The target was a PilZ domain-containing protein from Oxalobacteraceae, with this sequence: MTDPRREHVRRLLQVDAYITDSHGQHPLTVQIIDIARMGVAFVSDRPMPTGAQFVLHFSFPGSAIRNEITLTVVHSAPIGTHGRYRNGARFLTISEDCAERIFEYVTTAPA

The starting antibody Fv, numbered sequentially along each chain, was: VH: QITLKESGPTLVKPTQTLTLTCTVSGFSVSSYATHWIRQPPGKALEWLGVILLRGRKYYNAAFMSRLTITKDNSKNQVVLTMNNMDPVDTATYYCARMSMTMLALDYWGQGTLVTVSS VL: DIQMTQSPSSLSASVGDRVTITCKASQDIDDNLAWYQQKPGKAPKLLIYDATNRFTGVPDRFSGSGYGTDFTFTISSLQPEDIATYFCQQQDLKSTTFGQGTKLEIK

Here is the predicted structure of the unmutated complex.
């Protein structure tokens, strides 16, 4: 990866989520921390290999709509002493509908 | 094939209301945002507004008092309504599709020239 | 409201020349910048999105660079069919702003 682009604006999003392989199998529960137009940060109980691809599954608070996004891990680093890892990931495949929901979330100020 | 086509009157008198229809094919207006843009002869592109996938609308502040964008998902159409037309509104009017992942106008209609004169 | 300023407003070059057009934003827009080509009497066509990514089917001679406020569009070797006006565009979901355009002609 040689793209020099900077991270987009991020908004806090603290929800339970899970990641799977491309076939929807081997679920792993994760905690989303924040989200941007084309990226997400989440906490896991194991390191995520750089370049690994997963499908992220989550819903925004108060919504029944399930979002599915194929992502690739950009970095993974331990946090604290409790066997937890902070992972940064970039979106690879995202539907237009899901992209709109995320971008509206990131750009919308609280009423 | 992804296409957009603007249709409506090509001549409008001052003070009248302009209504243009964008008919799309090869995609659904429920799946992509649609923008309206105009270009006065020999001048730069001028953004008018957008209607998002789920129907949220945003307008250029300079036009918002007289501009309405609506859509009909079943007909695959987006409609621009602009009240109180004036000769300075003479321009080619375009509809264009926006991809949310690119944040860019990836497909444009051919445009329709609307002339506002007595 | 974000202003986009292009330079130059017009340009003459020979076939085979390297052509460079710049676009400056009045405030930081990250990489939310697109470039369009518009031939006379035709609608614009998307060339570059997210400042650097070529749209499908766009020849390799077209490229873009930049981040923040200063952006550059380059044609590495000008071809006769590249005669057009080129526009930059910033995109916020809630607003869109175009540069004034750069008219490119062949000597």
């Amino acid at each position: 990866m040689t793209d020099p682009r900077r991270e987009h604006v991020r908004r806090l999003l603290q929800v339970d989520a899970y990641i799977t392989d491309s076939h929807g199998q081997h679920p792993l529960t994760v905690q989303i921390i924040d989200i941007a137009r084309m990226g997400v940060a989440f906490v896991s109980d194991r390191p995520m290999p750089t370049g690994a691809q997963f499908v992220l599954h989550f819903s925004f608070p108060g919504s029944a709509i399930r979002n599915e996004i194929t992502l690739t891990v950009v970095h993974s680093a331990p946090i604290g002493t409790h066997g937890r890892y902070r992972n940064g990931a970039r979106f690879l495949t995202i539907s237009e509908d899901c992209a709109e929901r995320i971008f509206e979330y990131v750009t919308t100020a609280p009423a | 094939q992804i296409t957009l086509k603007e249709s409506g009157p090509t001549l409008v008198k001052p003070t009248q209301t302009l209504t243009l229809t964008c008919t799309v094919s090869g995609f659904s207006v429920s799946s992509y945002a649609t923008h309206w843009i105009r270009q006065p002869p020999g001048k730069a592109l001028e953004w008018l507004g957008v209607i998002l996938l789920r129907g949220r609308k945003y307008y250029n502040a300079a036009f918002m008092s007289r501009l309405t964008i609506t859509k009909d998902n079943s007909k695959n159409q987006v409609v621009l309504t602009m009240n109180n037309m004036d000769p300075v509104d003479t321009a080619t009017y375009y509809c264009a599709r926006m991809s949310m992942t690119m944040l860019a106008l990836d497909y444009w209609g051919q445009g329709t020239l609307v002339t506002v004169s007595s | 409201d974000i202003q986009m300023t292009q330079s130059p407003s017009s340009l003459s070059a020979s076939v085979g020349d390297r052509v460079t057009i710049t676009c400056k934003a009045s405030q930081d827009i990250d990489d939310n910048l697109a470039w369009y080509q518009q031939k006379p009497g035709k609608a614009p066509k998307l060339l570059i999105y997210d400042a650097t990514n070529r749209f499908t089917g766009v020849p390799d001679r077209f490229s873009g660079s930049g981040y923040g406020t200063d952006f550059t569009f380059t044609i590495s070797s000008l071809q006769p069919e590249d005669i057009a006006t080129y526009f930059c565009q910033q995109q916020d979901l809630k607003s869109t702003t175009f540069g004034q355009g750069t008219k490119l002609e062949i000597k």

Nothing here was measured; every structure and every effect on binding is a prediction.

The first trial was light L93P, in CDR-L3, where the leucine lay against target F103 and E104. The proline variant ranked higher and became the reference, the design that subsequent changes were built on and compared with. Proline kept the contact with target F103 and gave up E104, while heavy L52 replaced heavy L103 against the same aromatic ring. Proline offers a compact nonpolar surface and restricts the backbone, so it may have steadied the loop beside that ring.

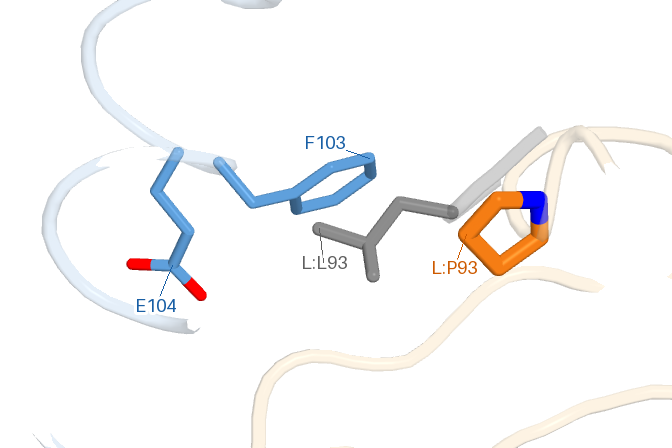
Light L93P beside target F103 and E104, with the old side chain gray, the new one orange and target residues blue. Only one of the repeated predictions is pictured each time, with dashes for its possible hydrogen bonds; the discussion ignores those that don't recur across predictions.

Next came heavy L53K, in CDR-H2. This leucine rested on target E96, D97 and E100, an acidic stretch of helix, and its backbone hydrogen-bonded to E100. The modelled interaction got much weaker. Lysine did form a salt bridge with target D97, but the packing on E96 disappeared, as did the hydrogen bonds from heavy S99 to target E96 and from the heavy R54 backbone to target E100. The complementary charge apparently could not pay for disturbing its neighbors.

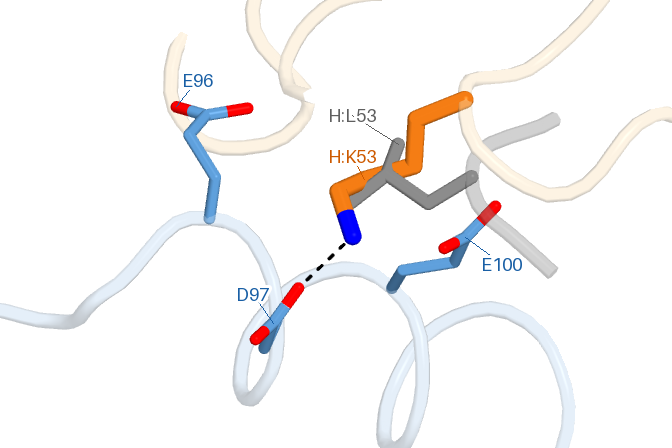
Heavy L53K with target E96, D97 and E100.

One residue along, heavy R54E replaced an arginine that lay against target E100, making a salt bridge and a backbone hydrogen bond to it, though it also sat near the positive target R101. The calculation disfavored the change. Glutamate preserved the backbone bond but put a negative charge beside target E100. Turning that attraction into repulsion probably outweighed any relief near R101.

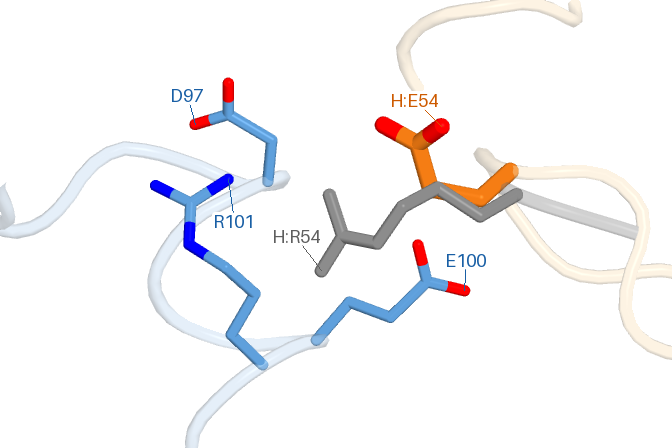
Heavy R54E with target D97, E100 and R101.

In CDR-H3, heavy S99E changed a serine that hydrogen-bonded to target E96. This design ranked far lower than the reference. The glutamate still touched target E96, but the hydrogen bond was gone and like charges now faced each other. A serine hydroxyl can donate a hydrogen bond to a carboxylate, which a charged glutamate cannot, and that loss was likely compounded by repulsion.

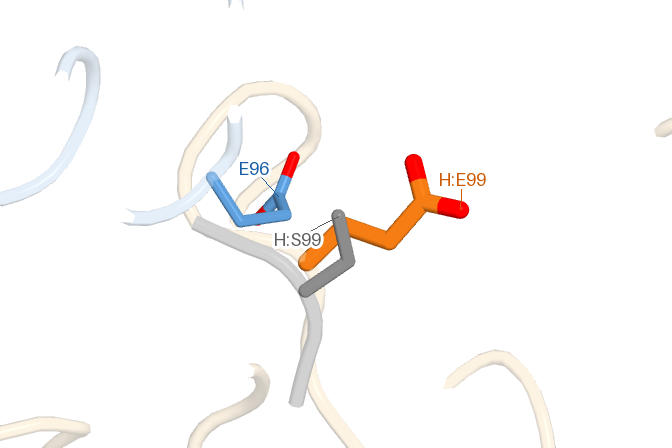
Heavy S99E with target E96.

Heavy S31N, in CDR-H1, altered a serine that only grazed target E96. The ranking hardly moved, and the reference was kept. Asparagine came within reach of target D97 as well, but engaged neither acid firmly, which suggested a position too peripheral for this modest change to matter.

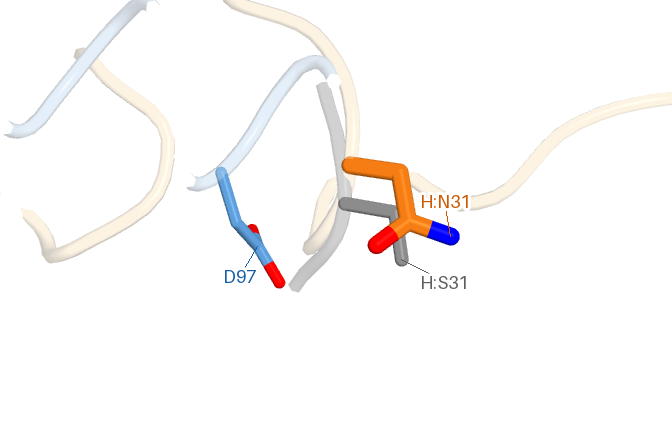
Heavy S31N with target D97.

Heavy L53G removed the leucine side chain that covered target E96, D97 and E100. The calculation had no real preference, so leucine stayed. Glycine lost the packing but retained the backbone hydrogen bond to target E100, and heavy L52 picked up contact with that glutamate. Set beside the lysine result, this implied that the leucine side chain was dispensable, and that lysine had suffered from what it introduced or displaced.

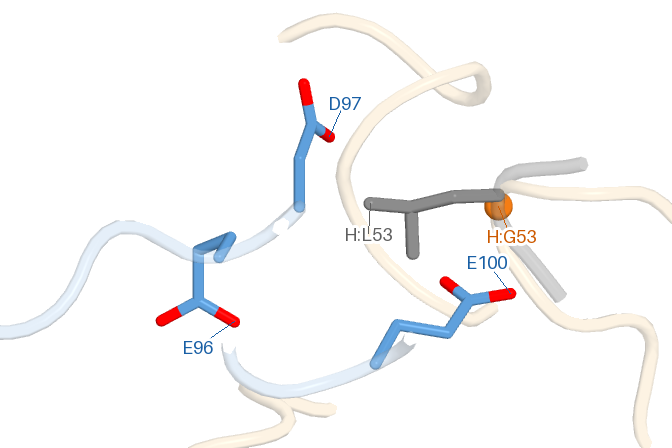
Heavy L53G with target E96, D97 and E100.

The next trial, heavy S30V, took a CDR-H1 serine at the edge of target D97 and made it nonpolar. The modelled interaction stayed about as strong, and the change was not kept. Valine made equally faint contact, while heavy L53 slipped off target D97, another hint that this piece of packing counted for little.

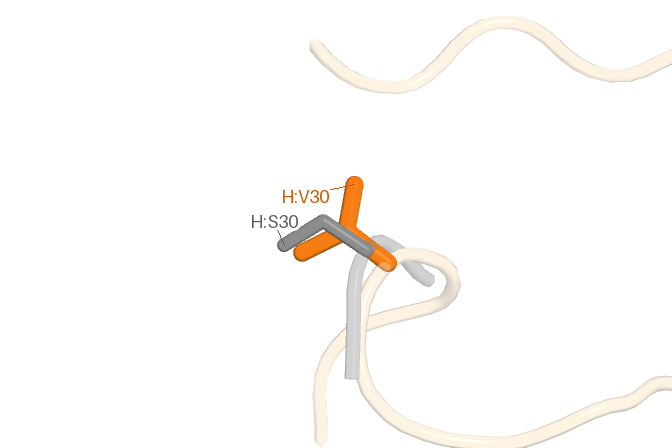
Heavy S30V, with no target residue near enough to be drawn.

Heavy L52G stripped away the CDR-H2 leucine side chain that leaned on target F103. It ranked lower. Glycine merely brushed target E100, and the backbones of heavy L53 and R54 lost their hydrogen bonds to that residue. New contacts, including a salt bridge from heavy R54 to target D97, did not make up the difference. A side chain here may have been needed to brace the loop against the helix.

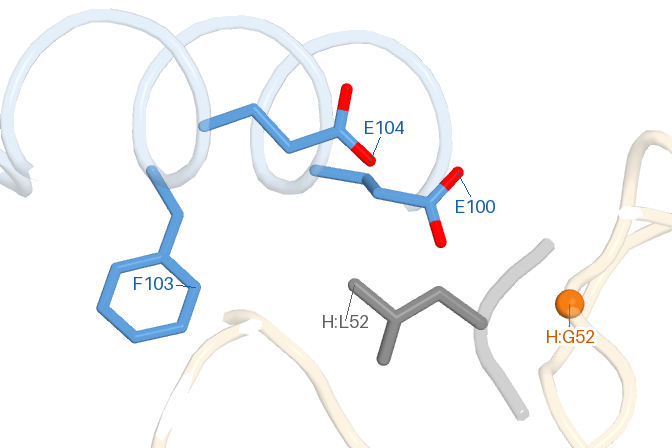
Heavy L52G with target E100, F103 and E104.

Heavy L52K exchanged that same leucine, on target F103, for a long, positive side chain. The result was roughly level with the reference, which remained in place. The binder shifted its pose, and lysine formed a salt bridge with target E100. The same backbone bonds were lost as with glycine, but heavy M100 gained packing on target E96, and heavy T101 on target M38. These contacts and the lysine's salt bridge plausibly supplied the compensation that glycine lacked.

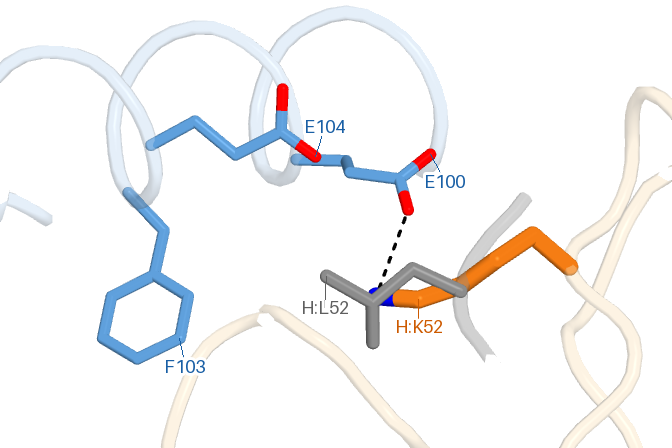
Heavy L52K with target E100, F103 and E104.

With heavy S99Y, the serine that hydrogen-bonded to target E96 became a tyrosine. The calculation strongly disfavored it. Tyrosine pressed against target E96 without making the bond, presumably because its ring carried the hydroxyl too far out. Since a neutral replacement also fared badly, charge alone seemed an incomplete explanation at this position: glutamate and tyrosine both added bulk and both lost the hydrogen bond.

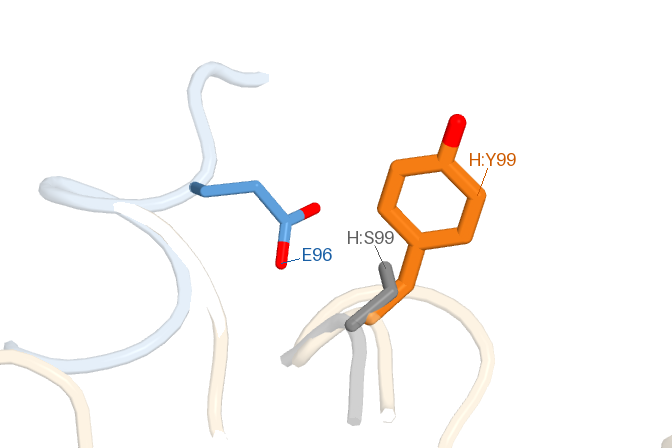
Heavy S99Y with target E96.

Over in CDR-L1, light D30N neutralized an aspartate that skimmed E7 and H8 in a target loop. The ranking was essentially unchanged, and aspartate was retained. Asparagine made only glancing contact with target R6, E7 and H8, so the charge at this position appeared to matter little.

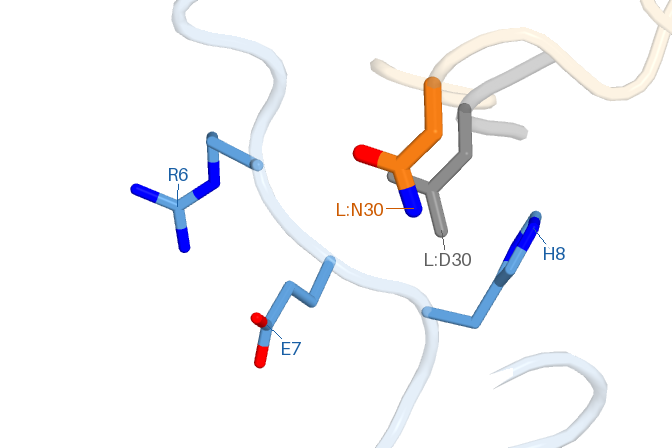
Light D30N with target R6, E7 and H8.

Heavy T101I, in CDR-H3, replaced a threonine that touched target I94 and hydrogen-bonded to target E96 through its side chain and to target R37 through its backbone. The modelled interaction got stronger, and this design, still carrying light L93P, became the reference. Isoleucine kept the backbone bond and the I94 contact, and now packed against E96 instead of bonding to it. It branches as threonine does, so it probably fitted the same space while burying more nonpolar surface. Unlike the hydroxyl of heavy S99, this one appeared expendable.

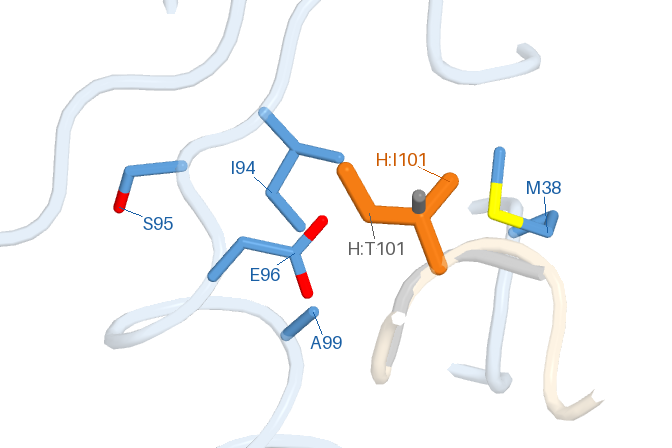
Heavy T101I with target M38, I94, S95, E96 and A99.

Light K94G removed a CDR-L3 lysine side chain that lay along target F103. The variant ranked lower than the new reference. Glycine had no lasting contact with the target. Lysine's hydrocarbon stem can pack against an aromatic ring, and losing it, perhaps along with a loosening of the loop, was the likely cost.

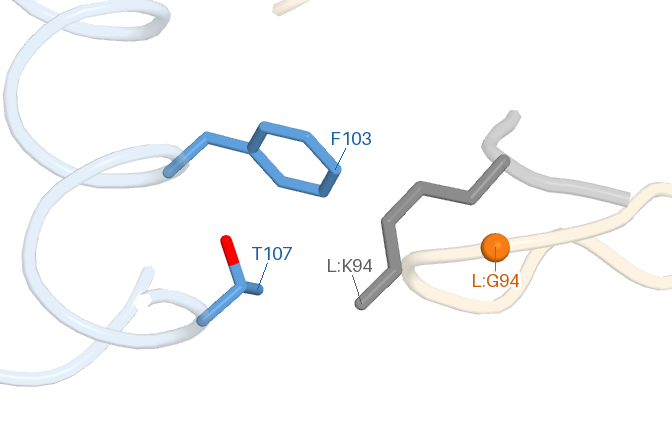
Light K94G with target F103 and T107.

Light N32E changed a CDR-L1 asparagine that scarcely reached target R37. The calculation favored it, and it was carried into the reference. Glutamate formed a salt bridge with target R37 and settled against target H8, while light D31 gained a hydrogen bond to that histidine. Greater reach and a negative charge seemed to suit the arginine, which also paired with light D50.

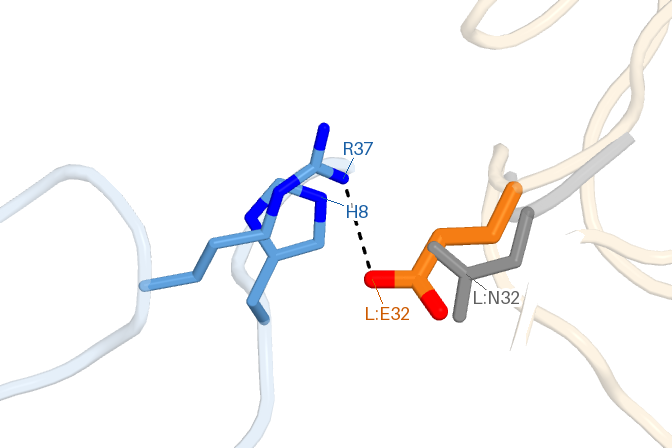
Light N32E with target H8 and R37.

Light D30H put histidine in place of the aspartate on the fringe of target E7 and H8. It was neither favored nor disfavored, and the reference stood. Histidine also approached target V9, but all its contacts were marginal. As with asparagine, the side chain probably sat too far out to contribute.

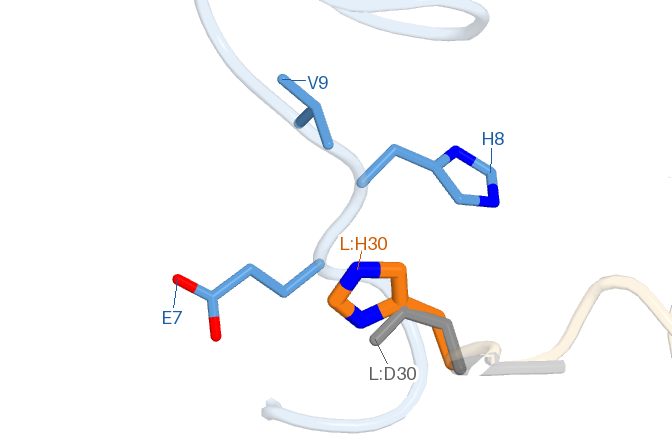
Light D30H with target E7, H8 and V9.

The best design overall therefore combined heavy T101I with light N32E/L93P. It ranked far higher than the start, and its interface was predicted with confidence. Its sequence was: VH: QITLKESGPTLVKPTQTLTLTCTVSGFSVSSYATHWIRQPPGKALEWLGVILLRGRKYYNAAFMSRLTITKDNSKNQVVLTMNNMDPVDTATYYCARMSMIMLALDYWGQGTLVTVSS VL: DIQMTQSPSSLSASVGDRVTITCKASQDIDDELAWYQQKPGKAPKLLIYDATNRFTGVPDRFSGSGYGTDFTFTISSLQPEDIATYFCQQQDPKSTTFGQGTKLEIK

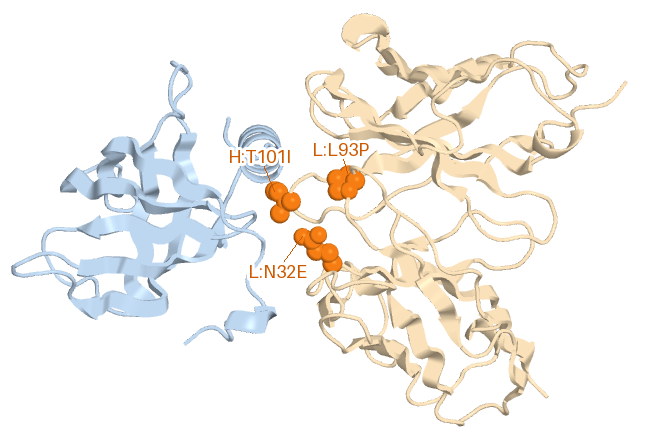
The whole final complex, with the target pale blue, the binder pale orange and the side chains of heavy T101I and light N32E/L93P as orange spheres.

So what did this target want from a binder? Along its acidic helix, the predictions favored well-placed polar groups: a small hydrogen-bond donor at heavy 99 for target E96, and a positive side chain at heavy 54 for target E100, supported by backbone bonds from heavy 53 and 54. Around target F103 they favored nonpolar packing, from leucine at heavy 52, proline at light 93 and the lysine stem at light 94. Heavy M100 also lay there, and heavy Y32 against target E96, though neither was varied. Near the target loops, they favored a branched hydrophobic residue at heavy 101 against I94, and glutamate at light 32 joining light D50 at R37.

The predictions were indifferent to the changes tried at heavy 30, heavy 31 and light 30. They argued against bulk at heavy 99, negative charge facing target E96 or E100, glycine at heavy 52 or light 94, and lysine at heavy 53, where a new salt bridge came at the expense of the surrounding hydrogen bonds.